Biochemist: The target is homeodomain-only protein, and the binder is a nanobody, with each chain numbered sequentially from its first residue.
Target: MSAEPASGPTEDQVEILEYNFSKTNPHPDPTALCLIAAEAGLSEEETRKWFKQRLAQWRRSEGLPSECRSVTD
Starting binder: QVQLVESGGRLVQTGGSLRLSCAASGDTSSINAVGWFRQAPGKEREFVAAINWNGGSTYYADSVAGRFTISRDNAKNTVALQMNSLKPEDTAIYYCAALAETPSGRLKVYWGQGTQVTVSS

This is the structural model for those sequences.
């Protein structure tokens, strides 16, 4: 068995991302993602990826489809 | 409830420099981050640069990295974009945007009216 830490945001960055997710879910627009990236110290791509995965997790916990048309539109 | 006013846009020659300013008013304590976006004629609005309101972290689009610098005035509610080595492709309306918390506890992006930057060859 191998357990390697996933490449991705640090614990401090995740705290910032979780705050923003809680305040924008389900509809962070692309402009918000660029600004959230600056807040967290991440690239826009890393931030968008995290939000996509996080939204899917949230939908599963709510009993919703894991995939939905754009949350950023 | 945040209001943003851009200023400083004008005509400059290729290779020149220009400094834009974005003045924030209203509930500025609710601002988390501020950024600049731009829109050239016939193109979609694109990200330019952003700064964390409190911590000073910055992020830049690849097209402007090394040429533009975003900063915040410590004594004022203003954010500046210093643009050096300007090129004709930097010609656009530049918009200031702020990510801020609304009274309902949600986050929203607030926009300014834009300021025109024209870079002549």
């Amino acid at each position: 068995m191998s357990a390697e830490p996933a490449s991705g945001p640090t614990e401090d960055q995740v705290e910032i991302l979780e705050y923003n997710f809680s305040k924008t879910n389900p509809h962070p627009d692309p402009t918000a993602l660029c600004l959230i990236a600056a807040e967290a110290g991440l690239s826009e791509e890393e931030t968008r990826k995290w939000f996509k995965q996080r939204l899917a997790q949230w939908r599963r916990s709510e009993g919703l489809p894991s995939e939905c048309r754009s949350v950023t539109d | 409830q945040v209001q943003l006013v851009e200023s400083g846009g004008r005509l400059v020659q290729t290779g020149g420099s220009l400094r834009l300013s974005c003045a924030a008013s209203g509930d500025t304590s609710s601002i988390n981050a501020v950024g600049w976006f731009r829109q050239a004629p016939g193109k979609e609005r694109e990200f330019v640069a952003a700064i964390n309101w409190n911590g000073g972290s910055t992020y830049y689009a690849d097209s402007v990295a090394g040429r533009f610098t975003i900063s915040r005035d410590n004594a004022k509610n203003t954010v500046a974009l210093q643009m050096n080595s300007l090129k004709p492709e930097d010609t656009a309306i530049y918009y200031c945007a702020a990510l801020a918390e609304t009274p309902s506890g949600r986050l929203k992006v607030y926009w300014g009216q834009g300021t025109q930057v024209t870079v002549s060859s």
Everything we say about structure and binding is computed, taken from a model's own scoring of the interface and not from any measurement. I need a binder at least as good as the template, which for now is the starting design. Does the G55A variant, in CDR2, clear that bar?

Structural biologist: No, it is predicted to fall short, so the template stays. The binder's Gly55 has no lasting contact with the target, and the model can't place Ala55 reliably. The mutation adds only a methyl group, and the contacts don't explain the loss.

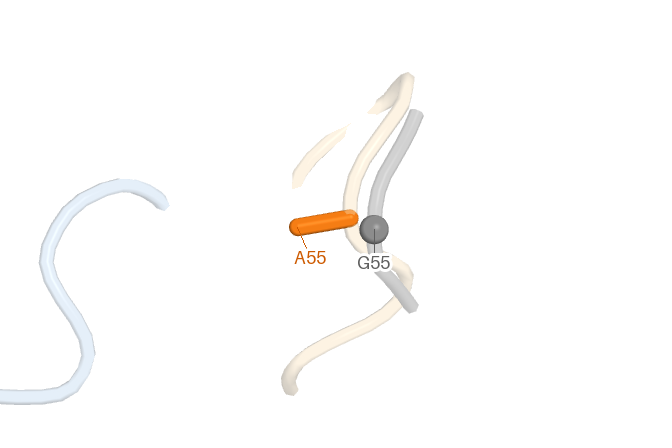
G55A laid onto the earlier pose, old side chain gray and new one orange; target residues would be blue, but none is close enough to be drawn. The close-ups each come from a single predicted structure, whose polar contacts are dashed; the description keeps to bonds found in a majority of the models.

Biochemist: If N52S in CDR2 and G105P in CDR3 were the only differences from the template, would binding remain the same?

Structural biologist: Yes, it is predicted to stay about the same, and the template is unchanged. Asn52's side chain hydrogen-bonds to the backbone of the target's Glu39, while Ser52 only grazes Ala38 and Glu39. Gly105 gives a backbone hydrogen bond to the target's Lys23, and Pro105 makes just light contact there. Neither lost bond seems essential, though the pair was tested together.

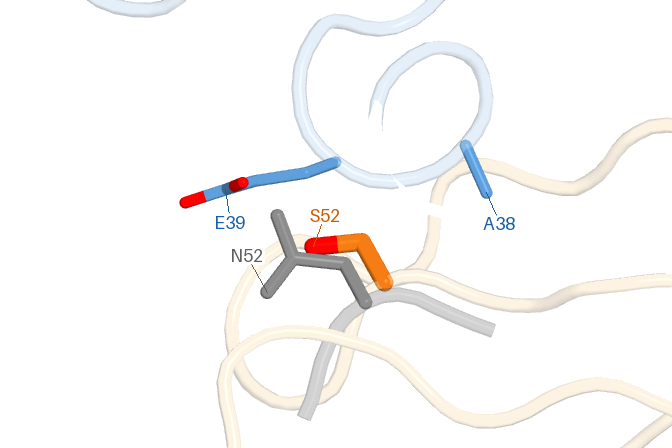
N52S beside the target's Ala38 and Glu39.

Biochemist: If we swap in the G35Y and V109I variant, one mutation in CDR1 and one in CDR3, does the binder hold onto the target any differently?

Structural biologist: Yes, it is predicted to lose hold, and the template stays. Gly35 lightly touches the target's Leu35, and Val109 sits against Thr31, Ala32 and Leu35. Neither replacement gets a trustworthy position. Tyrosine is far bulkier than glycine, so crowding is a plausible cause, but the two effects can't be separated.

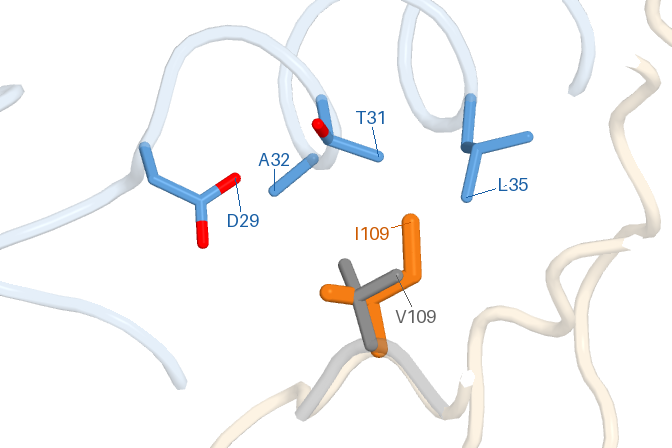
V109I laid onto the earlier pose, near the target's Thr31, Ala32 and Leu35.

Biochemist: Do G35P in CDR1 and L107V in CDR3 together make this a better binder?

Structural biologist: No, a worse one by prediction, so we keep the template. Its Leu107 covers the target's Asn20, Lys23 and Thr24, and its backbone pairs with that of Lys23. The model settles on no clear position for Pro35 or Val107. Valine is smaller and may cover less, but G35P could equally be to blame.

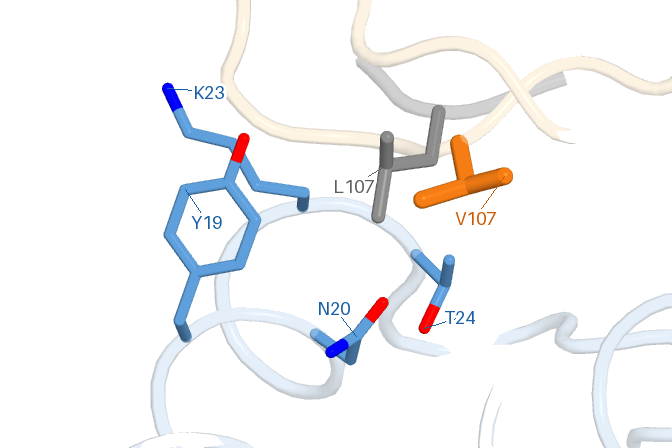
L107V laid onto the earlier pose, near the target's Tyr19, Asn20, Lys23 and Thr24.

Biochemist: I need a binder at least as good as the template. Does the A97W variant, at the start of CDR3, clear that bar?

Structural biologist: No, it is predicted to fall short, and the template stands. Ala97 lightly touches the target's Thr31 and Leu35; Trp97 has no dependable placement. As this is a lone mutation, the loss belongs to it, and tryptophan's bulk is the likely reason.

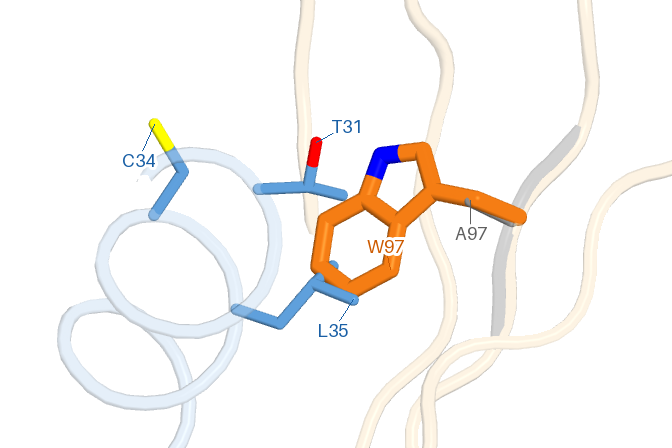
A97W laid onto the earlier pose, near the target's Thr31, Cys34 and Leu35.

Biochemist: If A97M, E101F and R106Y, all in CDR3, were the only differences from the template, would binding remain the same?

Structural biologist: No, it would be expected to decrease, so the template is kept. Glu101 hydrogen-bonds to the target's Tyr19 and forms a salt bridge with Lys23, while Ala97 and Arg106 make only slight contacts. None of the new side chains is placed with confidence. Phenylalanine can't replace glutamate's charge, which may matter, but the trio hides each mutation's share.

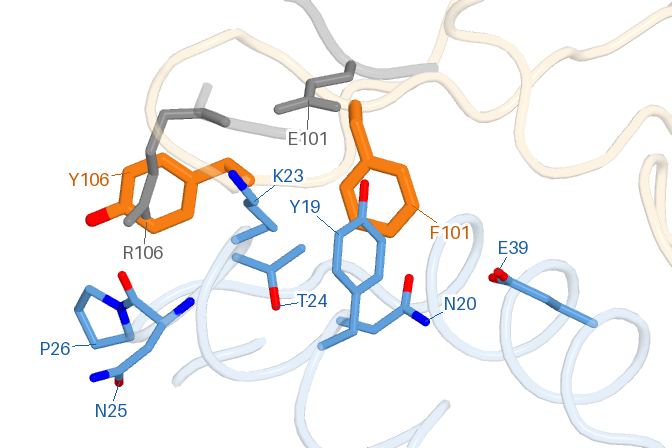
E101F and R106Y laid onto the earlier pose, near the target's Tyr19, Lys23 and Asn25.

Biochemist: If we swap in the variant with A50F in CDR2 plus R106Q and V109K in CDR3, does the binder hold onto the target any differently?

Structural biologist: Yes, it is predicted to lose hold, and the template remains. Ala50 brushes the target's Cys34, Leu35 and Ala38, and Val109 rests on Thr31, Ala32 and Leu35. All three replacements lack a reliable position. A charged lysine probably suits that largely nonpolar spot poorly, though A50F and R106Q may contribute.

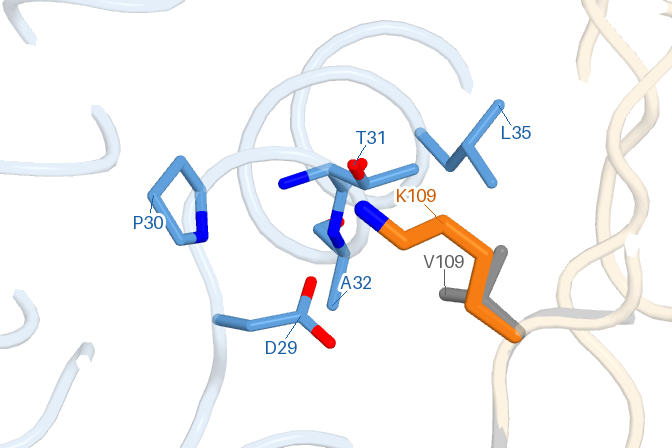
V109K laid onto the earlier pose, near the target's Thr31, Ala32 and Leu35.

Biochemist: Does G105T, in CDR3, make this a better binder?

Structural biologist: No, it's predicted to be about the same, so the template doesn't change. Gly105 offers a backbone hydrogen bond to the target's Lys23, and the model is unsure of Thr105's contacts. The position apparently accepts a somewhat larger, polar side chain.

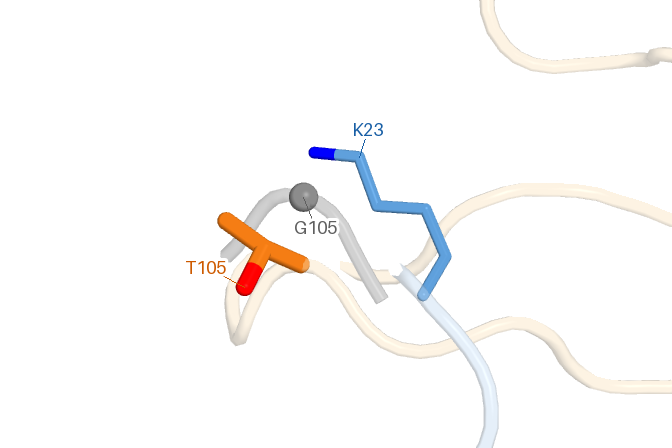
G105T beside the target's Lys23.

Biochemist: I need a binder at least as good as the template. Does the variant with E101L and G105I, both in CDR3, clear that bar?

Structural biologist: Yes, it is predicted to match the template, though not to replace it. Glu101's hydrogen bond to the target's Tyr19 and salt bridge with Lys23 can't be made by leucine, and neither new side chain is confidently placed. The salt bridge may therefore add little here, unless G105I compensates.

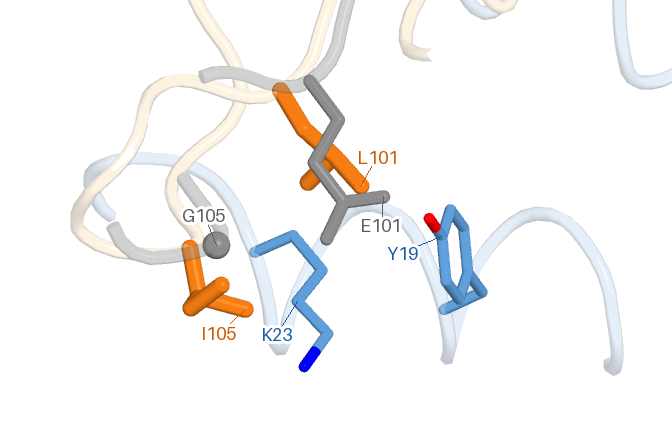
E101L and G105I beside the target's Tyr19 and Lys23.

Biochemist: If Y59E in CDR2 and L99I and L107P in CDR3 were the only differences from the template, would binding remain the same?

Structural biologist: No, it would be expected to decrease, and the template stays. Tyr59 lies against the target's Ala38, Ser43 and Glu44, Leu99 against Leu35 and Ile36, and Leu107 against Asn20, Lys23 and Thr24. The model commits to no position for any replacement. Glu59 would bring negative charge near Glu44, a likely mismatch, but the other two mutations may share the blame.

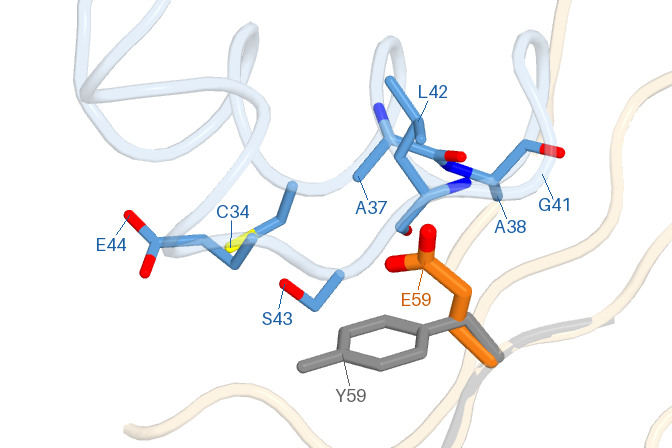
Y59E laid onto the earlier pose, near the target's Ala38, Ser43 and Glu44.

Biochemist: If we swap in the variant with S29F in CDR1 and R106Y and L107S in CDR3, does the binder hold onto the target any differently?

Structural biologist: Not really; the prediction is about the same, and the template is retained. Residue 29 has no lasting target contact before or after. Tyr106 now lies against the target's Lys23, where Arg106 made only light contact, while Ser107 merely grazes the Asn20, Lys23 and Thr24 surface that Leu107 covered. The gain and loss may offset each other.

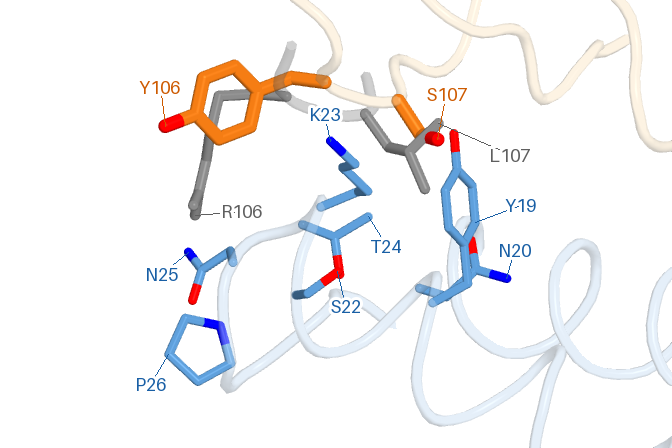
R106Y and L107S beside the target's Asn20, Lys23 and Thr24.

Biochemist: Does Y59F, in CDR2, make this a better binder?

Structural biologist: No, it's predicted to be no different, so we keep the template. Tyr59's side chain hydrogen-bonds to the backbone of the target's Glu44. Phenylalanine lacks the hydroxyl to do that, so the bond probably counts for little, although Phe59's own contacts are uncertain.

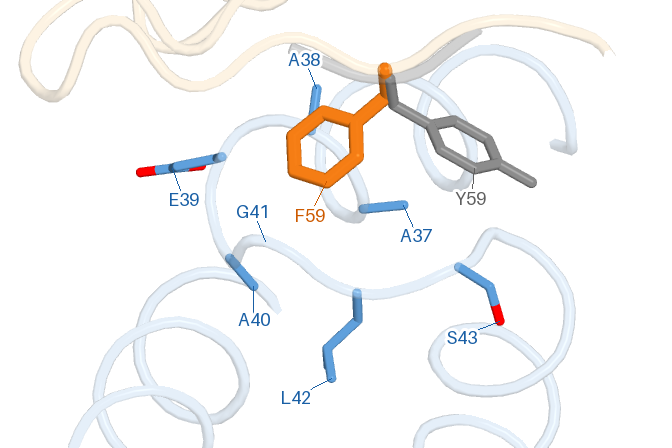
Y59F laid onto the earlier pose, near the target's Ala38, Leu42 and Ser43.

Biochemist: I need a binder at least as good as the template. Does the variant with N32H in CDR1 and S104Y in CDR3 clear that bar?

Structural biologist: Yes, and it is predicted to surpass it by a wide margin, so both mutations enter the template. Asn32 sits against the target's Glu39; His32 touches both Tyr19 and Glu39 and adds a hydrogen bond to Glu39. Aromatic, polar histidine plausibly suits that pair. Tyr104, like Ser104, has no lasting contact, but its share isn't isolated.

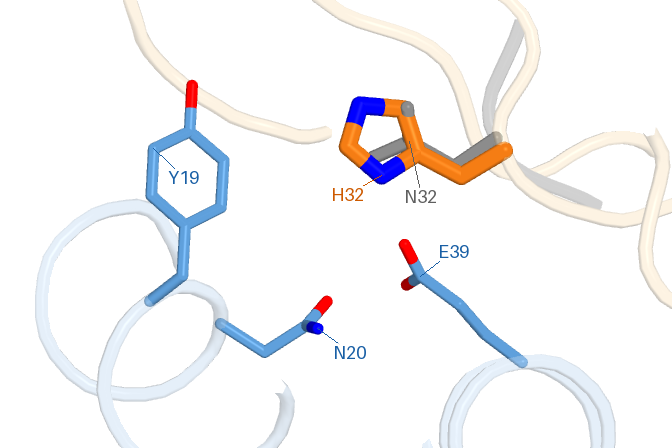
N32H beside the target's Tyr19 and Glu39.

Biochemist: From this new template, take Y104S, which undoes one of those mutations, with R106W and L107R, all in CDR3. If these were the only differences, would binding remain the same?

Structural biologist: Yes, it is predicted to stay about the same, and the template keeps Tyr104. Arg106's hydrogen bond to the backbone of the target's Thr24 gives way to Trp106 lying on Lys23. Arg107 keeps leucine's contacts and adds a hydrogen bond to Asn20 and a salt bridge with Glu39. However, His32 loses Tyr19 and Gly105 loses its bond to Lys23, which may cancel the gains.

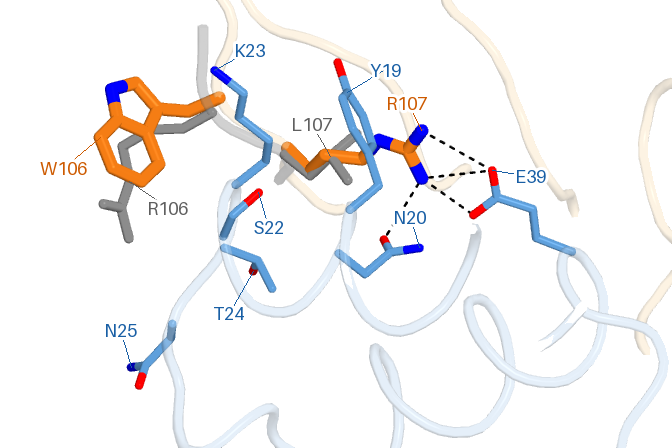
R106W and L107R beside the target's Asn20, Lys23 and Glu39.

Biochemist: If we swap in the variant with A50W in CDR2 and L99E and E101L in CDR3, does the binder hold onto the target any differently?

Structural biologist: Yes, it is predicted to lose hold badly, so the template stays. Ala50 grazes the target's Ala38, Leu99 covers Leu35 and Ile36, and Glu101 hydrogen-bonds to Tyr19. No replacement has a credible position. Glu99 would put negative charge near Glu39, a probable penalty, but the three mutations aren't separated.

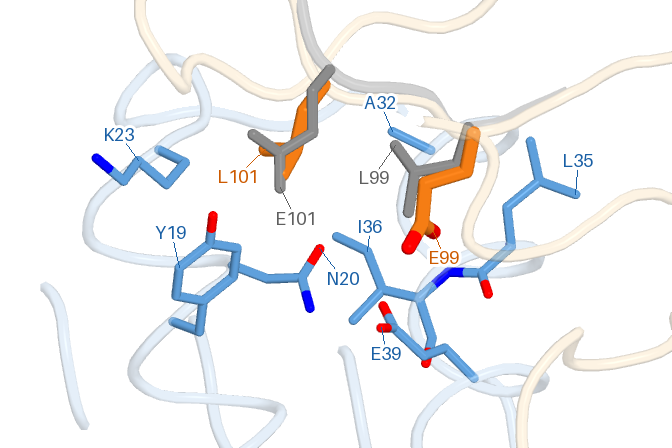
L99E and E101L laid onto the earlier pose, near the target's Tyr19, Leu35, Ile36 and Glu39.

Biochemist: Does N54R, in CDR2, make this a better binder?

Structural biologist: Yes, it is predicted to, and Arg54 joins the template. Neither Asn54 nor Arg54 has a lasting contact with the target. Nearby, Asn52 gains a hydrogen bond to the backbone of the target's Ala38, but whether that accounts for the improvement is unclear.

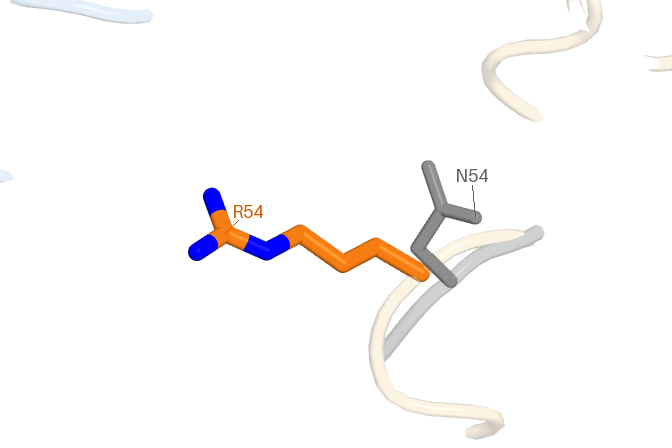
N54R, with no target residue close enough to be drawn.

Biochemist: I need a binder at least as good as the template. Does the variant with N52S in CDR2 and L99K and K108D in CDR3 clear that bar?

Structural biologist: Yes, and it is predicted to surpass it, so all three mutations are carried forward. Lys99 still lies along the target's Leu35 and Ile36, and adds a hydrogen bond to Asn20 and a salt bridge with Glu39. That opposite charge is the likeliest help, though not proven alone. Ser52 gives up Asn52's bonds to the backbone of Ala38 and Glu39, and residue 108 has no lasting contact either way.

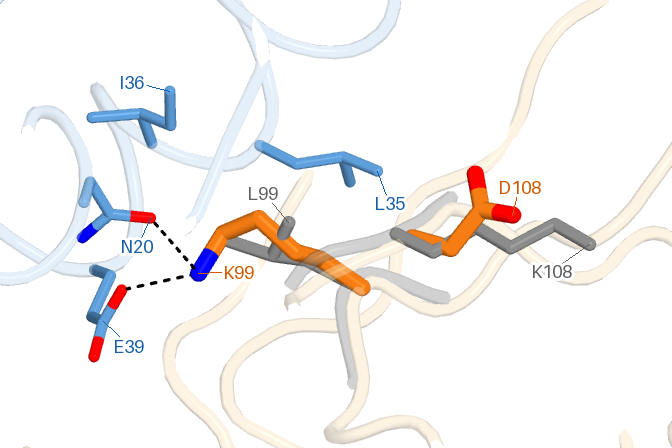
L99K and K108D beside the target's Asn20, Leu35, Ile36 and Glu39.

Biochemist: If Y59R, in CDR2, were the only difference from the template, would binding remain the same?

Structural biologist: Yes, it is predicted to stay about the same, so Tyr59 remains. Arg59 keeps contact with the target's Ala37, Ala38 and Ser43, but trades Glu44 for Leu42, including the hydrogen bond to the backbone. One set of contacts seems to substitute for the other.

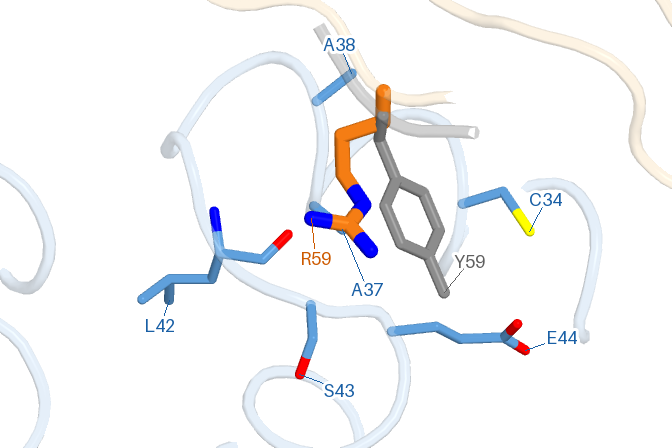
Y59R beside the target's Ala38, Leu42, Ser43 and Glu44.

Biochemist: Which design finishes as the best?

Structural biologist: The template from before Y59R, carrying N32H, N52S, N54R, L99K, S104Y and K108D. It is predicted to bind far better than the starting design, with moderate confidence in its interface.
Final binder: QVQLVESGGRLVQTGGSLRLSCAASGDTSSIHAVGWFRQAPGKEREFVAAISWRGGSTYYADSVAGRFTISRDNAKNTVALQMNSLKPEDTAIYYCAAKAETPYGRLDVYWGQGTQVTVSS

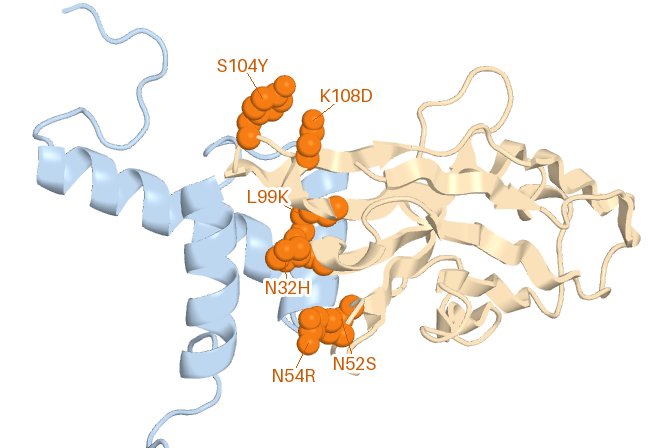
The whole final complex, target pale blue and binder pale orange, with the side chains that differ from the start as orange spheres.

Biochemist: So what does this target want from a binder?

Structural biologist: The predictions favor matching two neighboring features: a nonpolar patch around the target's Thr31, Cys34 and Leu35, and a polar edge with Tyr19, Lys23 and Glu39. At the edge, they favor histidine at binder position 32 and lysine at 99, whose chain also covers Leu35 and Ile36. Both arrived with other mutations, so their individual credit is unproven. Avoid negative charge at 99 facing Glu39.

On the patch, keep valine at 109, since isoleucine and lysine both appeared in weaker combinations. Phe37, Phe47 and Trp111 also sit there, but were never varied. Keep positions 35, 50 and 97 small; only A97W shows the cost of bulk by itself. Gly55 is also best kept, for reasons the contacts don't reveal.

Other positions are more forgiving. Residue 59 accepts tyrosine, phenylalanine or arginine, while glutamate appeared only in a losing set. Position 105 tolerates several side chains, and serine suffices at 52. Leucine at 107 is a sound choice: serine and arginine held level in combinations, while valine and proline were in losing ones. Glu101 is worth keeping, though its replacements gave mixed results. Finally, Arg54 helps on its own without touching the target, a reminder that visible contacts don't explain every predicted gain.